# Nanobody mutations against 6-carboxy-5,6,7,8-tetrahydropterin synthase

The target is bacterial 6-carboxy-5,6,7,8-tetrahydropterin synthase.

Target sequence: MPRTATIDLFKESMKFSAGHFTIFSATERENLHGHNFTLRVRITGVVDDNGMLFDYRATKRRLIALCAAWNETLLLPERSPHLRLDTSDPAEVRARFGDELLRFLPRDVTLLPVVNVTLEELSRLIGERLAVDPEVGGDPTILAMVVEVASGPGQRIAWRWSRAGEGP

Starting nanobody, numbered sequentially along its chain: QVQLQESGGGLVQAGGSLRLSCAASGSIPGIILEGWYRQAPGKLRELVAAINRKGKTFYADSVKGRFTISRDNAKNTVYLQMNSLKAEDTAVYYCNAQYASDDGLKGYWGQGTQVTVSS

Co-folded model of the target and the binder:
């Protein structure tokens, strides 16, 4: 087995303060509220003959940029069967849950291709973007990743990926 | 629907060489990694070698220095040159092509080609 090492990307700037609500059913959701989310990414790869892991600087910058893009926005799920989104008017985003109508300025909203805005879906979404990234999933020396999203000190979810056929 | 077809397997004496080929039946948009796996009876499938679109490679320690992965873009074919073969290299060899999908990294697999190394 080759010599491996794990880079732990857990920077102060890998965070985003965002609003959300979890949808439980066609008739039940949380009130809109926010969290200070944090992102931690661990990547395991082969250490080369020069004693170096892959060049993770670009990956780190992309993760920081992702967090900056979500920061100070309301995260809304594009794939929820219970939330109807209407963006036909460029001046506003309308979200309908049953008889309830929520209206937001587009600059205040981030639409995510998820069924629900949960730690499970956020960690999966970030992890899958890394897995298809030519510089990460397309780097044959990268063997495994763990993507962790936390909504505060008490709750975190880890999404795990490995090249050796573990998971999904 | 793309199909991967391995060829070049067979019976070879220890110390000999084989070249495996993996030809794709058509274009695979979004390919980011191609490779060879092997599975011996009663063992888990293991990654043997991989190559990306930029030519960066990975080799398992057990084959490093003996095996070489390469790609011919014009033929849409990935090769595994296997030199100095040992009895422990006896396995079914599978090619794999990984591509980006909406739901993450997905892969096509070949049906496998047998390599048998006799002493």
């Amino acid at each position: 087995m080759p010599r491996t090492a794990t880079i732990d990307l857990f920077k102060e700037s890998m965070k985003f303060s965002a609003g959300h609500f979890t949808i439980f059913s066609a008739t039940e959701r949380e009130n809109l509220h926010g969290h200070n989310f944090t992102l931690r990414v661990r990547i395991t790869g082969v250490v080369d003959d020069n004693g170096m892991l892959f060049d993770y600087r670009a990956t780190k910058r992309r993760l920081i940029a992702l967090c900056a893009a979500w920061n100070e926005t309301l995260l809304l799920p594009e794939r929820s069967p219970h939330l109807r989104l209407d963006t036909s008017d460029p001046a506003e985003v309308r979200a309908r849950f049953g008889d309830e109508l929520l209206r937001f300025l587009p600059r205040d909203v981030t639409l995510l291709p998820v069924v629900n805005v949960t730690l499970e879906e956020l960690s999966r979404l970030i992890g899958e973007r890394l897995a298809v990234d030519p510089e990460v999933g397309g780097d044959p020396t990268i063997l495994a990743m763990v993507v962790e999203v936390a909504s505060g000190p008490g709750q975190r979810i880890a999404w795990r990926w490995s090249r050796a056929g573990e998971g999904p | 629907q793309v199909q991967l077809q391995e060829s070049g397997g067979g019976l070879v004496q220890a110390g000999g060489s084989l070249r495996l080929s993996c030809a794709a039946s058509g274009s695979i948009p979004g390919i980011i990694l191609e490779g060879w796996y092997r599975q011996a009876p009663g063992k888990l499938r293991e990654l043997v070698a991989a190559i990306n679109r930029k030519g960066k490679t990975f080799y398992a320690d057990s084959v490093k220095g003996r095996f070489t992965i390469s790609r011919d873009n014009a033929k849409n074919t990935v090769y595994l040159q296997m030199n100095s073969l040992k009895a422990e290299d006896t396995a079914v060899y599978y090619c794999n092509a990984q591509y980006a999908s909406d739901d993450g990294l997905k892969g096509y697999w070949g049906q496998g080609t047998q390599v048998t190394v006799s002493s």

All structures and binding outcomes here are computed, and none has been tested experimentally.

## Design 1: D to E at position 103, G to S at 104, L to F at 105

In the nanobody's CDR3, D103 grazes target R79 and E128, G104 grazes target E128 and V132, and L105 packs against target A131 and V132. Is it correct to say that this design is predicted to outperform the starting nanobody?

Result: Incorrect; it underperforms, so the start remains the incumbent. E103 and S104 make no stable contact. F105 meets target E128, A131 and W159, but positions 100 and 105 both lose target V132, a plausible cost.

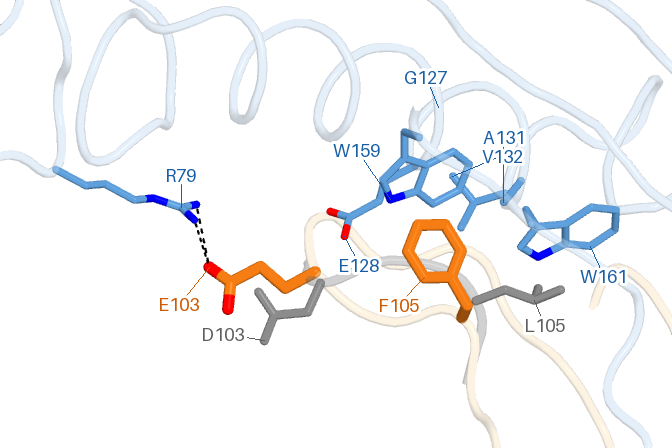
L to F at position 105 and D to E at 103 near target E128, A131 and W159, with old side chains gray, new ones orange and target residues blue. Each close-up shows one of several predicted models, with close polar atoms joined by dashes; only those that persist from model to model count as bonds in the text.

## Design 2: I to L at position 32, N to G at 52, G to L at 104

I32 in CDR1 touches target V132 and G138. N52 in CDR2 hydrogen-bonds to the target's G138 backbone and packs against its P140, while G104 makes only glancing contact. Is the predicted effect on affinity enhancing, neutral or detrimental?

Result: Detrimental. L32 adds target P134 and L104 only brushes target V132. G52 loses the hydrogen bond and most of its packing, which probably outweighs new contacts nearby.

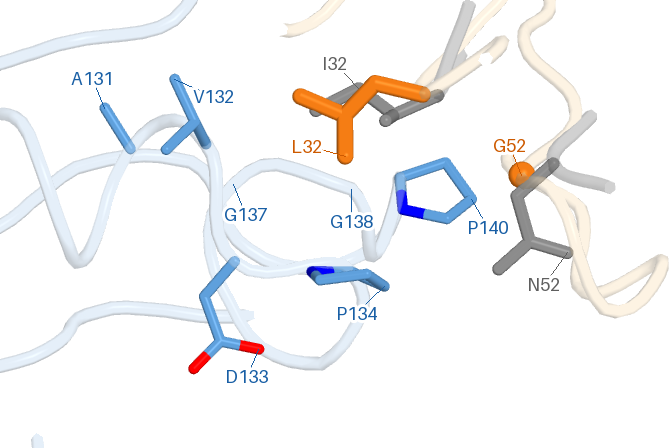
I to L at position 32 and N to G at 52 near target V132, G138 and P140.

## Design 3: I to L at position 32, G to R at 104, G to N at 107

I32 lies against target V132 and G138, G104 skims target E128 and V132, and G107 in CDR3 has no stable partner. Can I order this design without expecting weaker binding?

Result: Yes, predicted binding improves, and this becomes the incumbent. L32 again adds target P134, and N107 stays free. R104 forms a salt bridge with target E128, a likely benefit despite the nearby positive target residues R79 and R124, though no mutation is isolated.

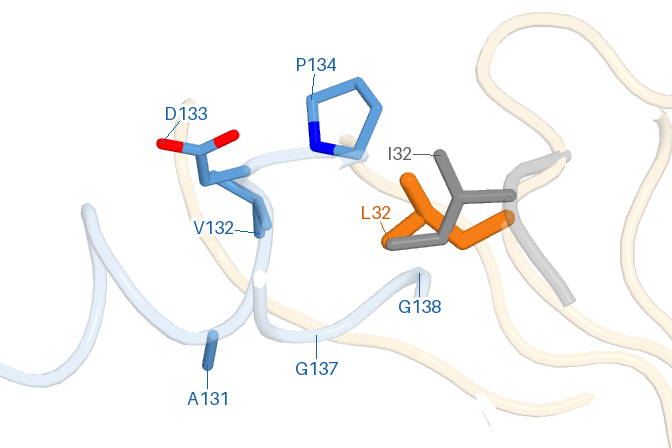
I to L at position 32 near target V132, P134 and G138.

## Design 4: R to T at position 53, Q to L at 98, A to R at 100

R53 in CDR2 has no lasting contact. In CDR3, Q98 hydrogen-bonds to target R163 and A100 touches target V132. Is this design expected to outperform the incumbent?

Result: No, it underperforms. T53 stays free, R100 keeps target V132, and L98 only grazes target G137 and R163. The hydrogen bond may have been lost without enough compensation.

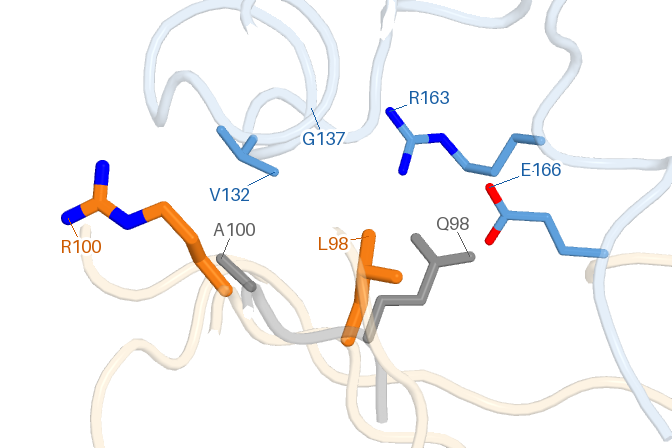
Q to L at position 98 and A to R at 100 near target V132 and R163.

## Design 5: Q to L at position 98, A to R at 100, L to P at 105

Q98 bonds to target R163, A100 touches target V132, and the incumbent's L105 rests on target W161. How would you classify the predicted effect on affinity?

Result: Enhancing, and all three mutations carry forward. L98 and R100 sit much as in design 4, and CDR1 loses some contacts, but P105 packs against target E128, A131 and V132. Proline may stiffen the loop against this helix and so explain the difference from design 4, although R53 is also retained here.

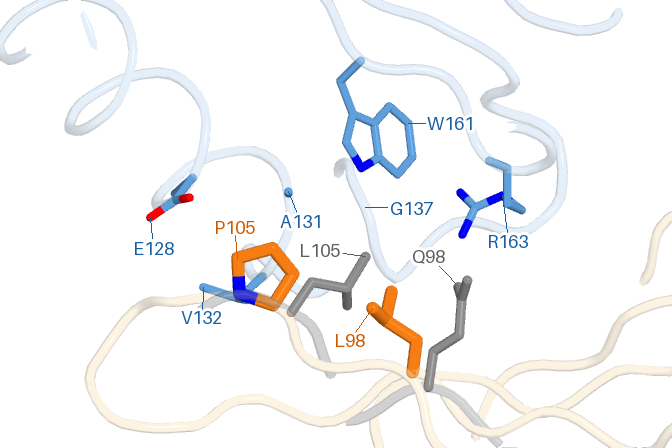
L to P at position 105 and Q to L at 98 near target E128, A131, V132 and R163.

## Design 6: L to E at position 33, A to N at 50, L to A at 98

L33 in CDR1 packs against target G138 and P140. A50 in CDR2 brushes target P140, and L98 skims target A131, G137 and R163. Can I order this design and expect to keep binding?

Result: No, predicted binding drops sharply. No reliable binding arrangement emerges, so contacts cannot assign a cause. Burying glutamate's charge against the target loop is one possibility.

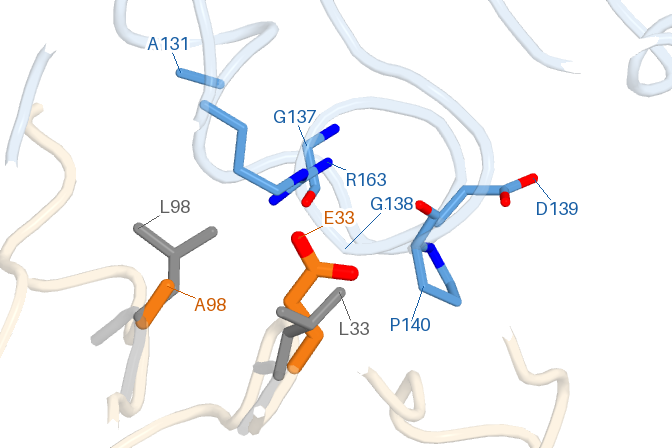
L to E at position 33 and L to A at 98, overlaid on the incumbent's pose near target G138, P140 and R163.

## Design 7: L to T at position 98

L98 lightly touches target A131, G137 and R163. Is it correct to expect threonine to outperform it?

Result: Incorrect; predicted binding is far weaker. T98 has no stable contact, while L33 gains target R163. Leucine may fill space or support CDR3, but the contacts do not explain so large a loss.

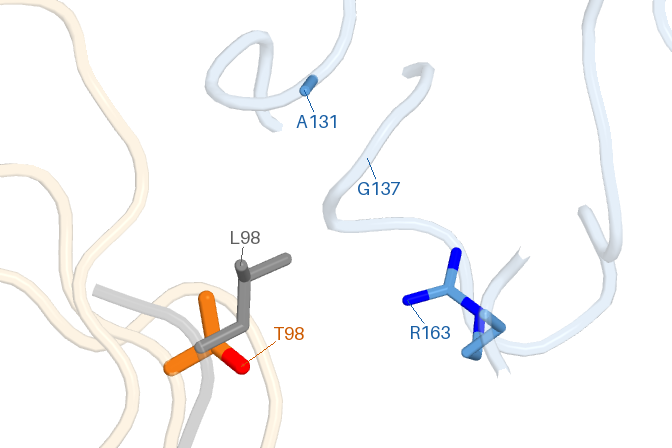
L to T at position 98 near target A131, G137 and R163.

## Design 8: N to D at position 107

N107 has no settled target partner. Is adding a negative charge predicted to be enhancing, neutral or detrimental?

Result: Neutral, so the incumbent stays. D107 grazes target A164, and L33 gains target R163. Position 107 seems too peripheral for this charge to matter.

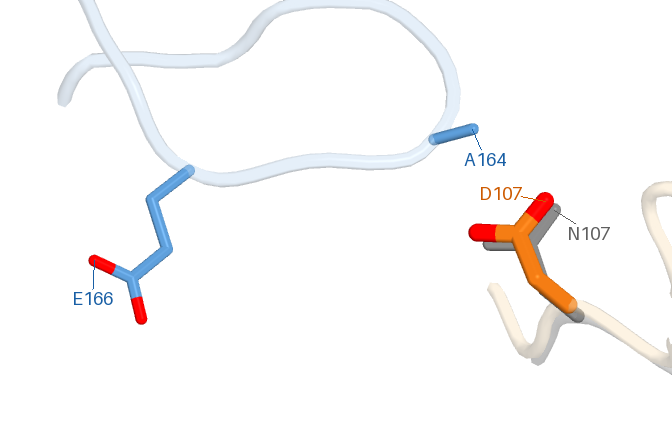
N to D at position 107 near target A164 and E166.

## Design 9: R to K at position 100, R to Y at 104, P to G at 105

R100 touches target V132, R104 pairs with target E128, and P105 covers both plus target A131. Can I order this design without expecting a loss?

Result: No, binding is predicted to drop. K100 keeps its contact, Y104 touches target E128 without a salt bridge, and G105 merely brushes target V132. The missing charge pair and a looser loop may both contribute, despite gains elsewhere.

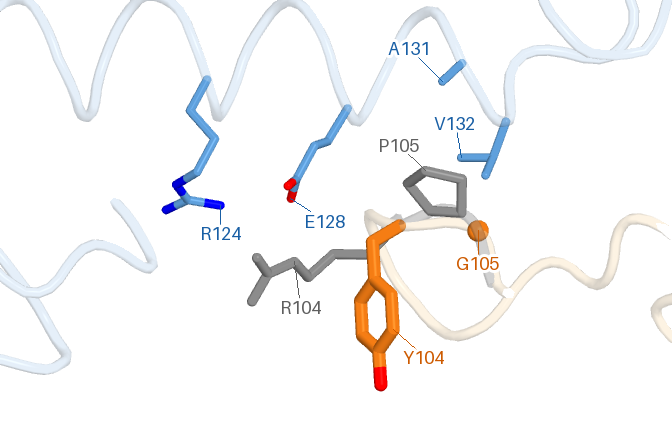
R to Y at position 104 and P to G at 105 near target E128, A131 and V132.

## Design 10: L to V at position 33

L33 rests on target G138 and P140. Is the valine design predicted to outperform the incumbent?

Result: Yes, and it becomes the incumbent. V33 keeps only target G138, so its contacts do not explain the gain. A shorter, branched hydrophobic side chain may fit with less strain.

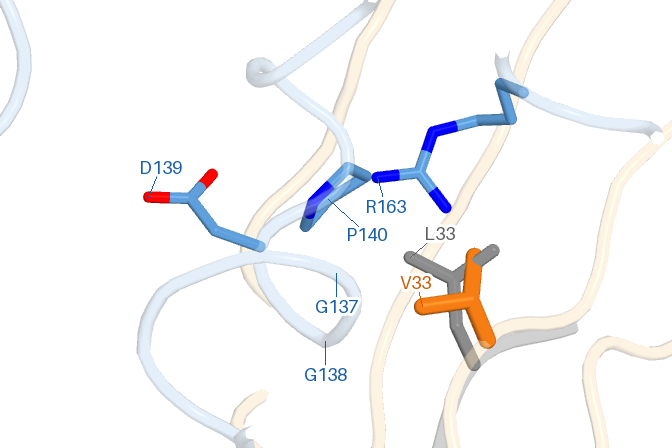
L to V at position 33 near target G138 and P140.

## Design 11: N to L at position 52

N52 hydrogen-bonds to the target's G138 backbone and touches its P140. How would you classify the modeled effect on affinity?

Result: Strongly detrimental, and the nanobody cannot be placed with confidence. Leucine is similar in size but its side chain cannot hydrogen-bond, suggesting, as design 2 does, that this bond matters.

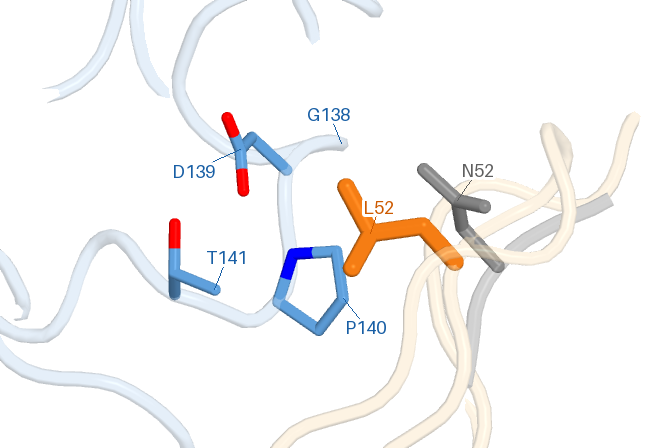
N to L at position 52, overlaid on the incumbent's pose near target G138 and P140.

## Design 12: V to E at position 33, A to F at 50, Y to E at 59

V33 touches target G138, while in CDR2, A50 grazes target P140 and Y59 grazes target P2. Can I order this design and expect binding to hold?

Result: No, predicted binding falls steeply, leaving no trustworthy pose. Glutamate at 33 is suspect, as in design 6, but bulky F50 or charged E59 could also be responsible.

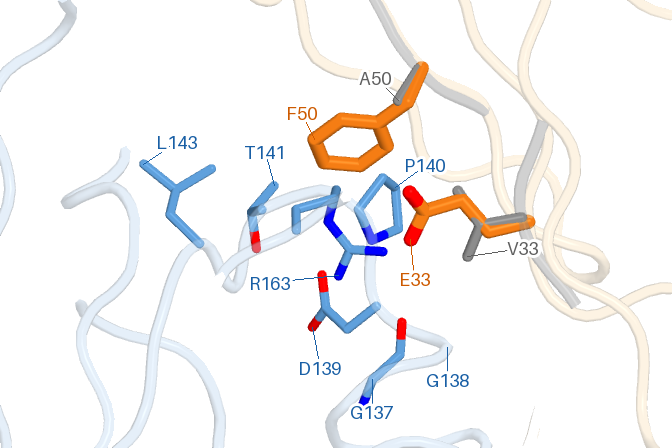
V to E at position 33 and A to F at 50, overlaid on the incumbent's pose near target G138 and P140.

## Design 13: L to F at position 32, V to A at 33, A to S at 50

L32 packs against target V132, V33 meets target G138, and A50 skims target P140. Is it correct to expect better binding than the incumbent's?

Result: Incorrect; it is predicted to underperform by far. F32 adds target G138, S50 grazes target P140 and R163, and the framework gains two hydrogen bonds. However, A33 loses its contact and framework W109 leaves target A164. Alanine may be too small, though its effect is not isolated.

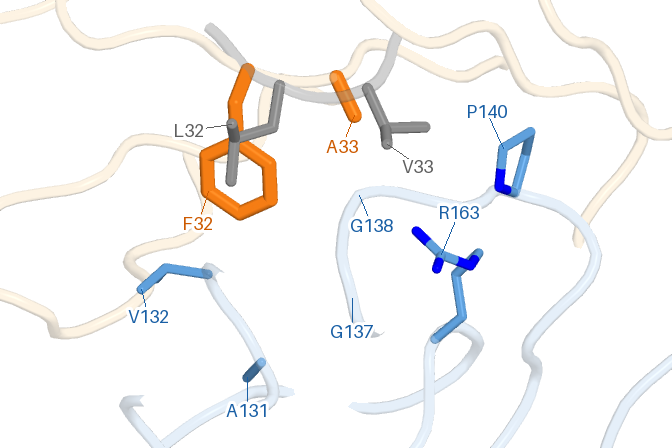
L to F at position 32 and V to A at 33 near target V132 and G138.

## Design 14: A to T at position 50, F to Y at 58, N to V at 96

F58 in CDR2 nestles among target P2, V46, P140 and L143. A50 brushes target P140, and N96 in CDR3 brushes target A164. Is the predicted effect enhancing, neutral or detrimental?

Result: Detrimental. Y58 keeps the same partners, T50 grazes target P140 and R163, V96 loses contact, and the framework gains hydrogen bonds. These contacts give no clear cause; new hydroxyls beside a hydrophobic patch may be unfavorable.

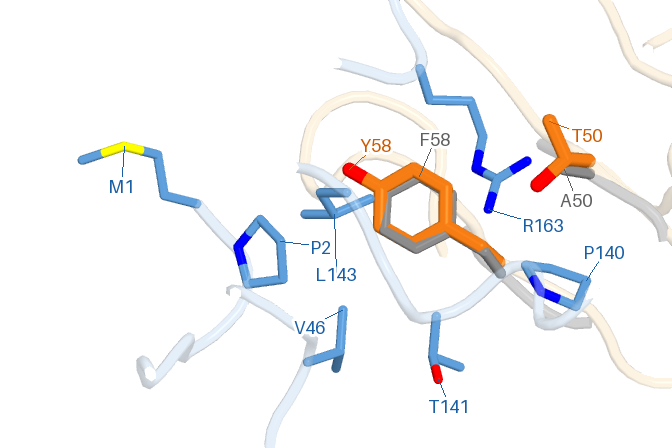
F to Y at position 58 and A to T at 50 near target P2, V46, P140 and L143.

## Design 15: P to L at position 105

P105 sits against target E128, A131 and V132. Can I order this reversion without expecting weaker binding?

Result: No, predicted binding drops greatly. L105 trades target E128 for target W161, and D103 gains a salt bridge with target R129. This lone mutation shows that proline matters to the prediction, probably by shaping the loop.

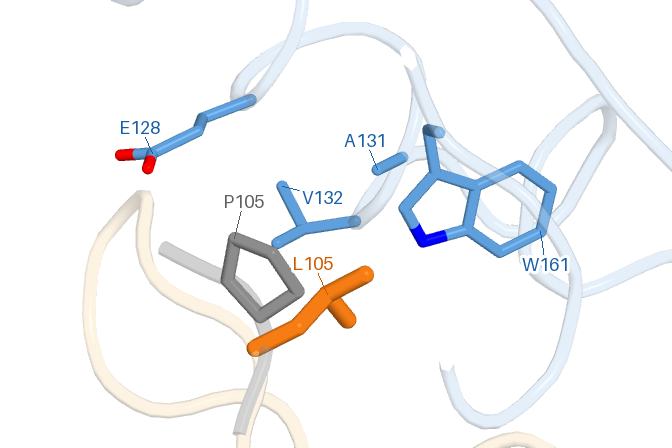
P to L at position 105 near target E128, A131, V132 and W161.

## Design 16: V to H at position 33

V33 rests on target G138. Is the histidine design predicted to outperform the incumbent?

Result: No, it falls far short. H33 keeps that contact and hydrogen-bonds to the target's R163 and G137 backbone, but F58 loses target L143. The polar ring may cost more to bury and accommodate than its bonds repay.

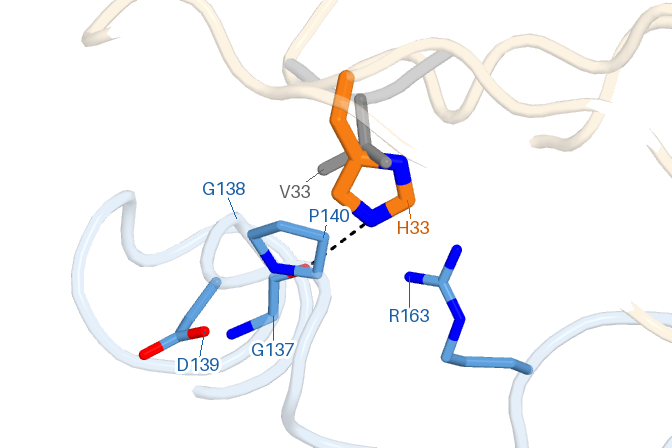
V to H at position 33 near target G137, G138 and R163.

## What the predictions favor

Design 10 is the best overall, with a confidently modeled interface and far better predicted binding than the start. It carries the new residues L32, V33, L98, R100, R104, P105 and N107.

Final sequence: QVQLQESGGGLVQAGGSLRLSCAASGSIPGILVEGWYRQAPGKLRELVAAINRKGKTFYADSVKGRFTISRDNAKNTVYLQMNSLKAEDTAVYYCNALYRSDDRPKNYWGQGTQVTVSS

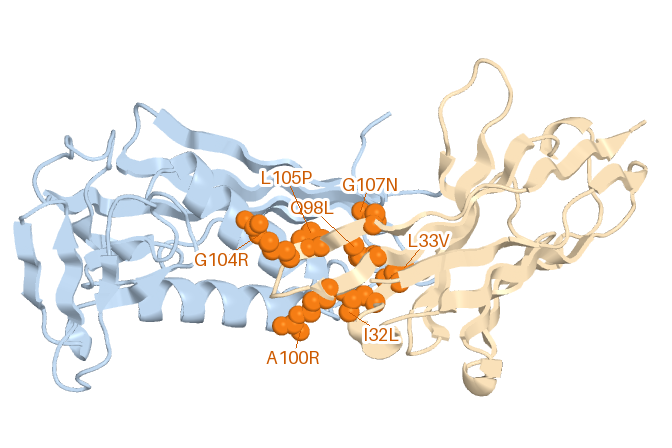
The final complex, with the target pale blue, the nanobody pale orange and mutated side chains as orange spheres.

Against the target helix bearing E128, A131 and V132, the predictions favor rigid proline at nanobody position 105 and, less certainly, salt-bridging arginine at 104, with L32 and R100 alongside. Against the target loop from G138 to P140, they favor compact, hydrophobic valine at 33 and hydrogen-bonding asparagine at 52. Nanobody F58 covers the neighboring hydrophobic patch, and K56, never mutated, pairs with target D139. At nanobody position 98, leucine is strongly preferred to threonine despite its light contact.

The predictions argue against histidine at 33 and against leucine replacing N52 or P105. On the weaker evidence of combined mutations, they also disfavor glutamate or alanine at 33, anything larger than alanine at 50, and glycine at 52 or 105.